# Substitutions in a nanobody against secondary thiamine-phosphate synthase

The target was a bacterial secondary thiamine-phosphate synthase.

Target sequence: MKTFQTLLKITTPKRGTYSITDKIEQCVKESGIQSGLCHVFCQHTSASLIITENADPTVREDIEYWMQKTILDGDPAYRHNYEGDDDMSGHIRSMITQSSQTLPVSNNRLNLGTWQGIFLYEHRTGRFERRLVVTTQGA

Starting nanobody: QLQLVESGGGLVQAGGSLRLSCTASGSFSDAGWFRQGPGKEREFVAYIRSYNGNTYYADSVKGRFTISRDNAKNTLYLQMNSLKSEDTAVYYCAADDDDGTTPGPVWGKGTRVTVSS

Every structure and outcome here was computed, and none was measured.

## The CDR2 region and the CDR3 loop

The first candidate changed Y to E at position 51 and G to A at position 104 (numbered sequentially along the nanobody), and it was a far poorer predicted binder. No reliable complex emerged. Y51 had rested against target E25 and L110, while G104 had hydrogen-bonded to target T17. A carboxylate beside that glutamate could be repelled, but the two substitutions were not separated.

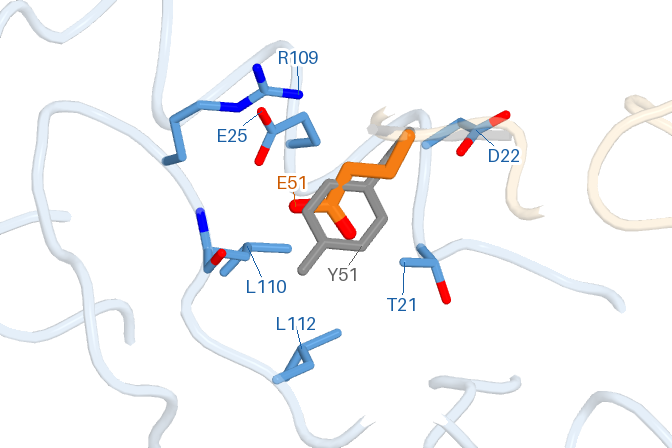
Y to E at position 51, overlaid on the earlier pose near target E25 and L110, with the old side chain gray, the new one orange and target residues blue. The close-ups each come from a single predicted structure, whose polar contacts are dashed; the description keeps to bonds found in a majority of the models.

Y to F at position 47 with G to Q at position 100 gave a predicted gain, and this candidate became the incumbent. F47 gave up tyrosine's hydrogen bond to target N54 but still packed against N54, A55 and W115. Where glycine had only grazed the surface, Q100 lay against target I10, Y18 and K23 and hydrogen-bonded to the S19 backbone. Binder Y51 also gained contacts with target T21 and D22. Glutamine's reach plausibly helped, though neither substitution was tried alone.

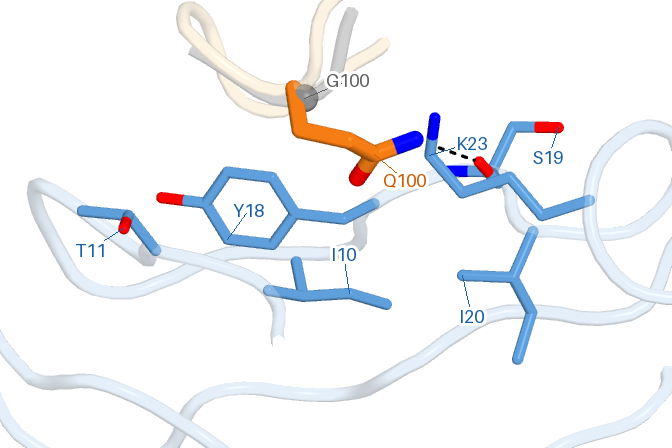
G to Q at position 100, with target I10, Y18, S19 and K23.

Next came R to T at position 49 and P to M at position 103, which the calculation strongly disfavored. The nanobody could not be placed with confidence. R49 had hydrogen-bonded to the backbone of target G113, T114 and Q116, a span threonine was probably too short to cover. P103's fit against target K14, G16 and Y18 may also have suffered.

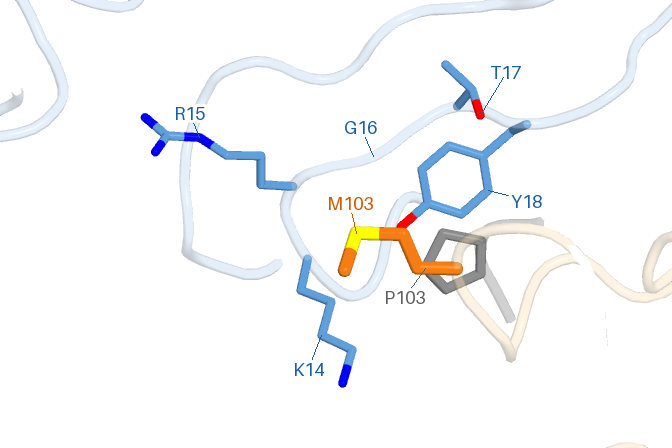
P to M at position 103, beside target K14 through Y18.

Combining F to Y at position 47 with R to G at position 49 produced a large predicted loss, with no dependable pose. The starting design had docked with Y47, so suspicion fell on the glycine, which has no side chain to replace arginine's hydrogen bonds.

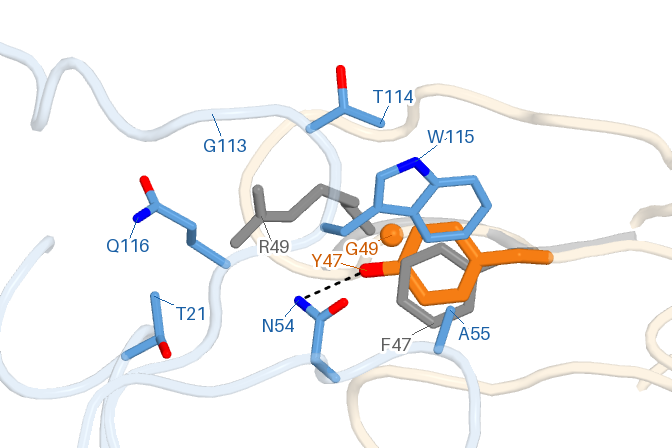
F to Y at position 47 and R to G at position 49, with target N54, A55 and G113 through Q116.

T to D at position 101 left the prediction essentially unchanged, and the incumbent stayed. Threonine had only brushed target P13, whereas aspartate packed against T11 and P13. Meanwhile, binder Y51 lost its hydrogen bond to the backbone of target L110, perhaps offsetting the added contact.

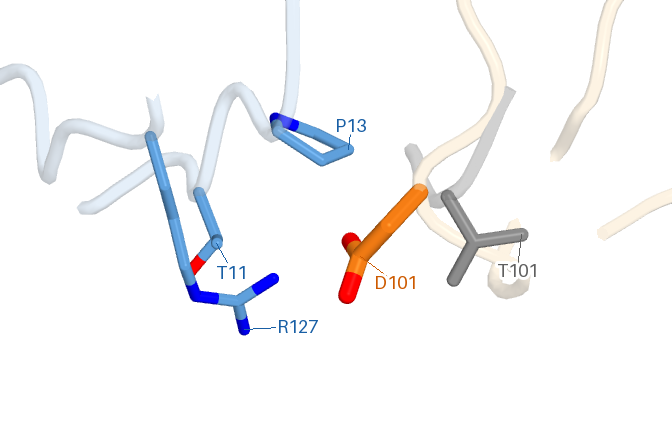
T to D at position 101, with target T11, P13 and R127.

For F to Y at position 47 with R to L at position 49, the predicted effect was strongly negative. Again the binding mode was uncertain. Leucine offers bulk, but its side chain donates no hydrogen bonds. Together with the threonine and glycine candidates, this suggested that the exposed target backbone needed a long, polar partner.

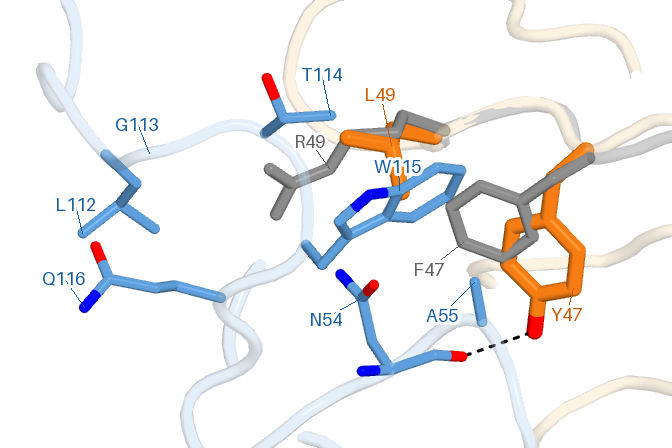
F to Y at position 47 and R to L at position 49, with target N54, A55 and L112 through Q116.

## The target helices around P57 and D22

P to A at position 105 made a better predicted binder and was carried forward. Proline had contacted target P57, R60 and E61, and alanine kept only P57. Binder F44 regained the packing against target W115 seen in the starting design, while binder G104 lost a hydrogen bond to target T17 but kept their backbone pairing. Removing the rigid ring may have let the loop settle, although the contacts alone did not explain the gain.

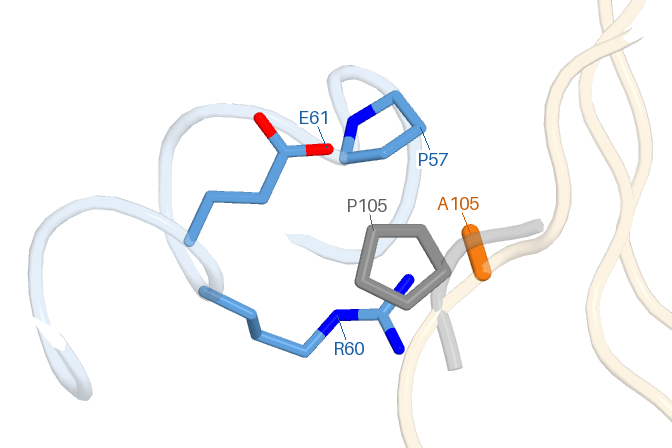
P to A at position 105, with target P57, R60 and E61.

The candidate with S to K at position 50 and Y to S at position 56 was disfavored by the calculation. K50 touched target D22 without the hydrogen bond serine had made, and the opposite charges formed no salt bridge. S56 kept contact with target W115 but lost T114. Binder S29 gained a hydrogen bond to target D22, yet binder Y51 lost its bond to that residue and its hold on target L110. The pair seemed to have unsettled CDR2.

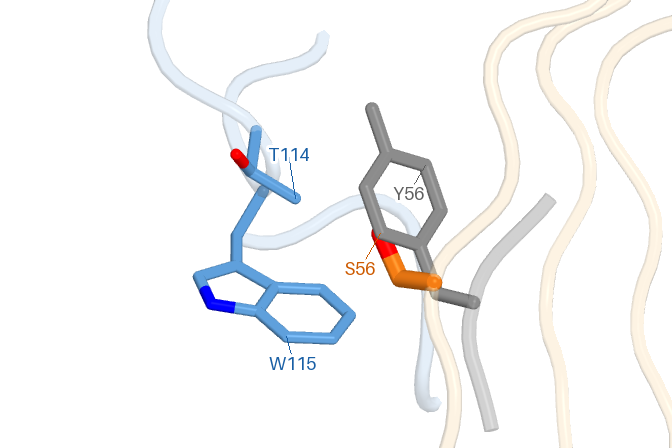
Y to S at position 56, with target T114 and W115.

D to K at position 98 and G to T at position 104 had a positive predicted effect, and both entered the incumbent. D98 had made a backbone hydrogen bond to target K23 but held its negative charge near target D22. K98 hardly reached either. T104 preserved the backbone pairing with target T17 and added a hydrogen bond from its backbone to target R60. Relief of repulsion, the new bond, or both could have accounted for the gain.

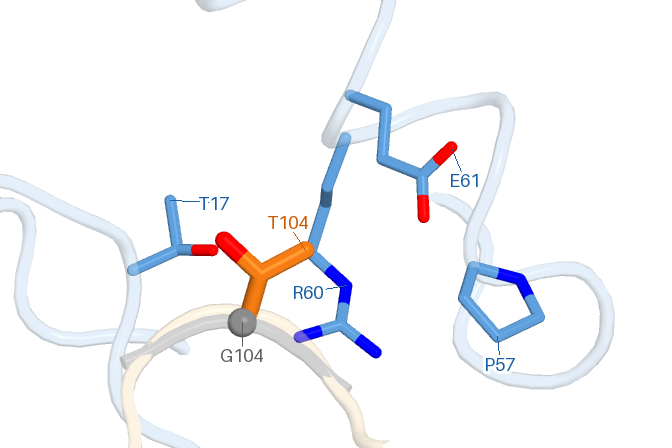
G to T at position 104, with target T17, P57, R60 and E61.

## CDR3 along the target's T17 strand

T to D at position 101 with P to S at position 103 resulted in a predicted loss. D101, like threonine, only skimmed target P13. S103 lost proline's packing against target G16, hydrogen-bonded to the R15 backbone and paired its own backbone with T17. Binder T104 lost its bonds to target T17 and R60, so the new bonds apparently came at a neighbor's expense.

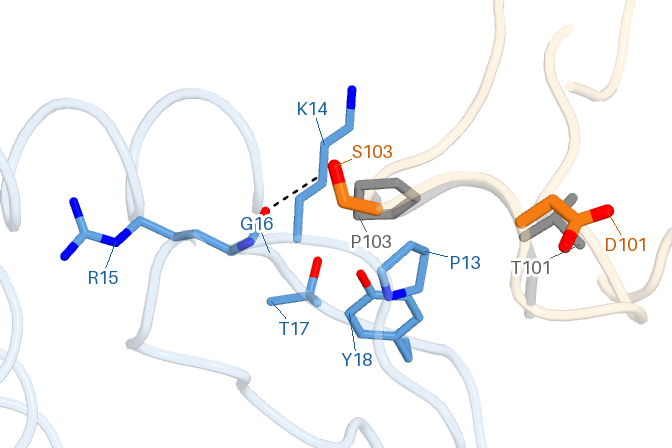
T to D at position 101 and P to S at position 103, along target P13 through Y18.

On its own, P to S at position 103 also gave a poorer predicted binder. Serine retained the packing against target K14, G16 and Y18 and again bonded to R15 and T17. Binder T104 again lost its bonds, and binder Q100 drew away from target K23. Serine was thus enough to cause a loss here, probably by shifting which loop residue paired with the target strand.

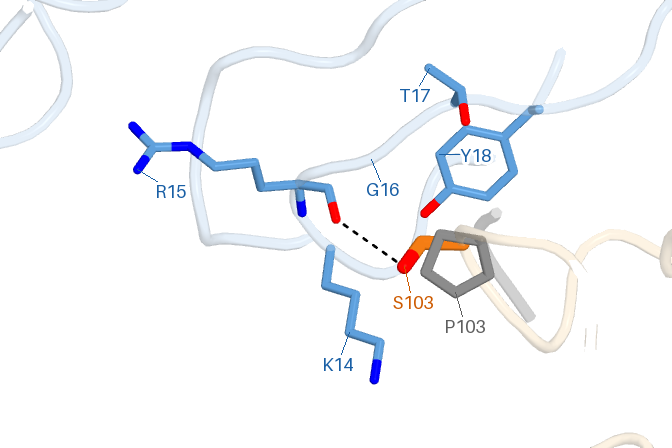
P to S at position 103, with target K14 through Y18.

The calculation was indifferent to Y to H at position 56 combined with T to G at position 104, so neither was kept. Histidine's ring covered target T114 and W115 as tyrosine's had. G104 held on to target T17 but not R60, and binder Y51 lost its backbone bond to target D22. This hinted that the earlier gain owed more to K98 than to T104, though the accompanying histidine left that open.

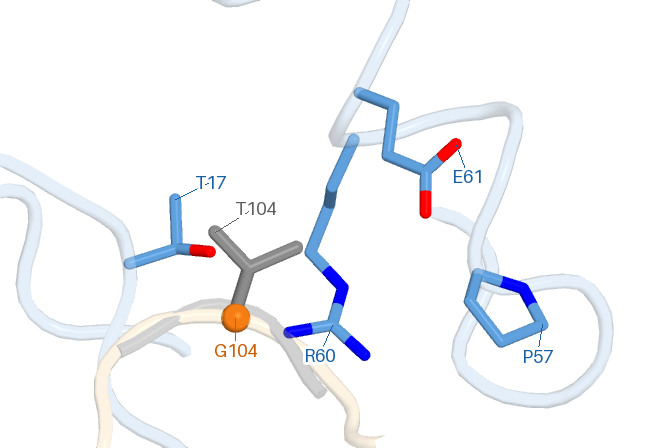
T to G at position 104, with target T17, P57, R60 and E61.

Pairing P to S at position 103 with T to G at position 104 had a neutral predicted effect, leaving the incumbent in place. S103 bonded to the backbone of target R15, while G104 stayed paired with target T17 without the R60 bond. Binder Q100 gained a hydrogen bond to target K23. Serine therefore appeared tolerable when position 104 kept its pairing with the strand.

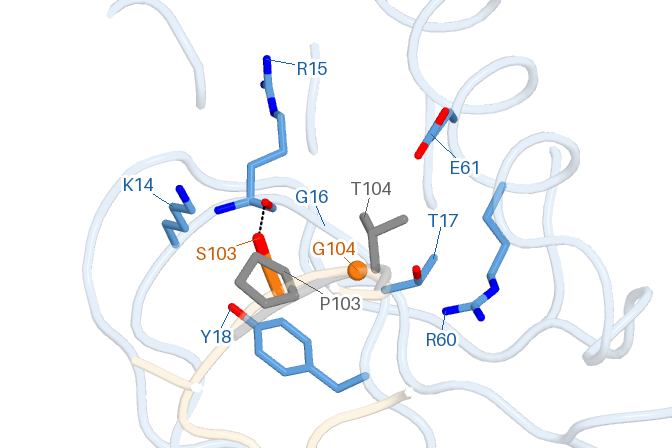
P to S at position 103 and T to G at position 104, with target K14 through Y18, R60 and E61.

## The surfaces around target W115, R60 and D22

A large predicted loss followed F to L at position 47 and Y to V at position 56. L47 still reached target W115 but no longer N54 or A55, and V56 touched target D56 instead of T114 and W115. Farther away, binder Q100 lost target Y18 and S19, and binder D30 moved clear of the like charge on target D22. Smaller, branched side chains in place of flat rings may have let the whole nanobody shift.

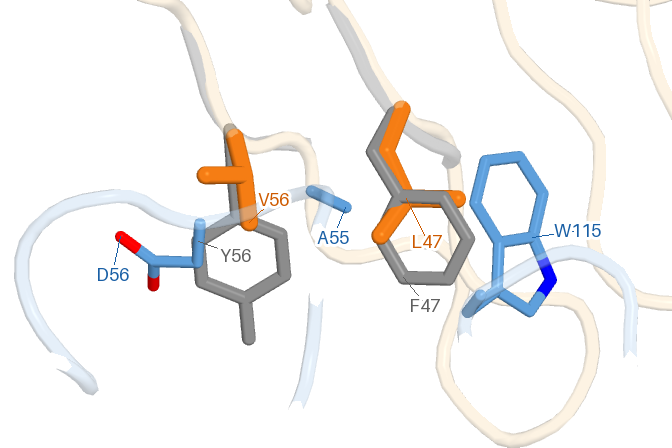
F to L at position 47 and Y to V at position 56, with the old binder overlaid on the new pose near target A55, D56 and W115.

D to E at position 96 was disfavored by the calculation. Glutamate kept aspartate's salt bridge to target R60 and its packing against S19, and even added a hydrogen bond to S19. These contacts did not explain the loss, though the longer side chain may have fitted with some strain.

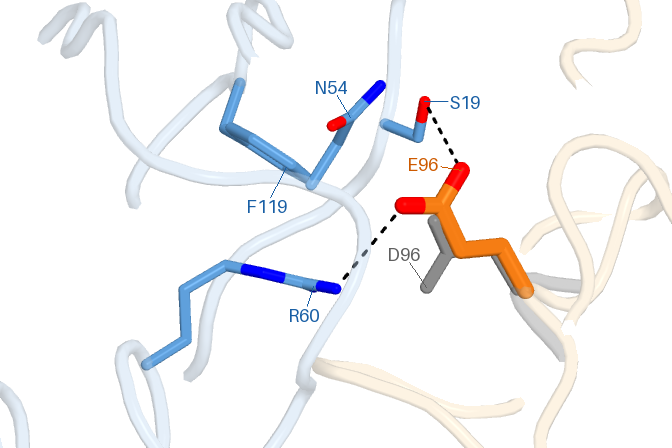
D to E at position 96, with target S19, N54, R60 and F119.

With S to K at position 50 and P to N at position 103, the nanobody became a much poorer predicted binder. It had no trustworthy placement. The substitutions removed the hydroxyl that had bonded to target D22 and the ring that had lain against target K14, G16 and Y18. Both candidates carrying K50 had lost ground, but neither isolated it.

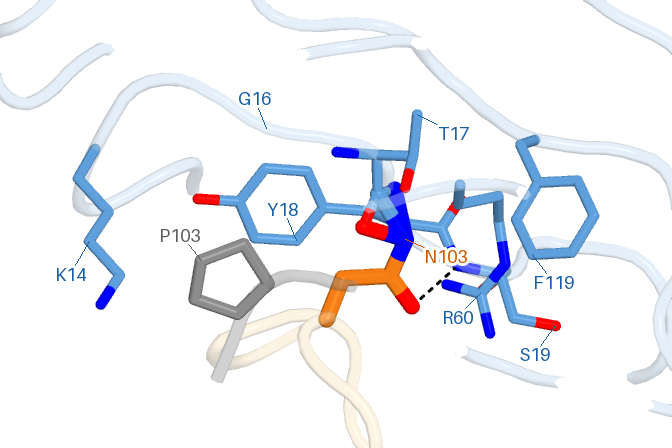
P to N at position 103, with target K14, G16, T17 and Y18.

S to G at position 29 with Y to K at position 51 had a strongly negative predicted effect and yielded no convincing complex. S29 had made only glancing contact with target S19 and D22. Y51 had packed against target T21, E25 and L110 and hydrogen-bonded to D22, R109 and L110, making its removal the likelier cause. Candidates with either charge at position 51 had fared badly, suggesting a need for tyrosine's ring or hydroxyl.

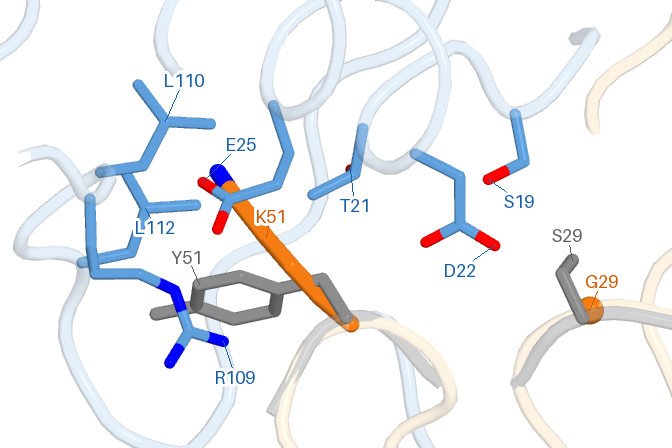
Y to K at position 51 and S to G at position 29, overlaid on the earlier pose near target S19, D22, E25 and L110.

## The whole interface

The best design was a far better predicted binder than the start, with a confidently modelled interface. It carried Y to F at position 47, D to K at position 98, G to Q at position 100, G to T at position 104 and P to A at position 105.

Final nanobody: QLQLVESGGGLVQAGGSLRLSCTASGSFSDAGWFRQGPGKEREFVAFIRSYNGNTYYADSVKGRFTISRDNAKNTLYLQMNSLKSEDTAVYYCAADDKDQTTPTAVWGKGTRVTVSS

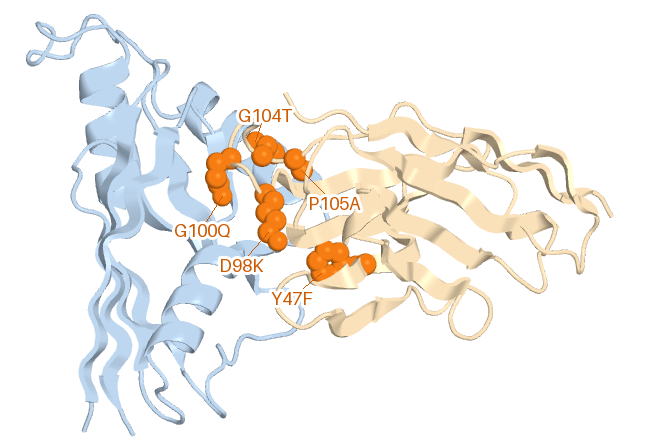
The final complex, with the target pale blue, the binder pale orange and the substituted side chains as orange spheres.

Around CDR2, the predictions favored aromatic rings at binder positions 47 and 56 against target W115, arginine at 49 for the neighboring target backbone, serine at 50 beside target D22, and tyrosine at 51 against target E25 and L110. These preferences were all inferred from paired substitutions.

In CDR3, they favored the short acid D96 opposite target R60, proline at 103 when threonine followed it, and a small alanine at 105 against target P57. The favored designs also had glutamine at 100 reaching toward target Y18 and S19, lysine rather than aspartate at 98, and the backbone of 104 paired with target T17. The calculations argued against shortening binder R49, placing charges at 50 or 51, trading the aromatic rings for smaller side chains, and adding hydrogen bonds that displaced the existing strand pairing.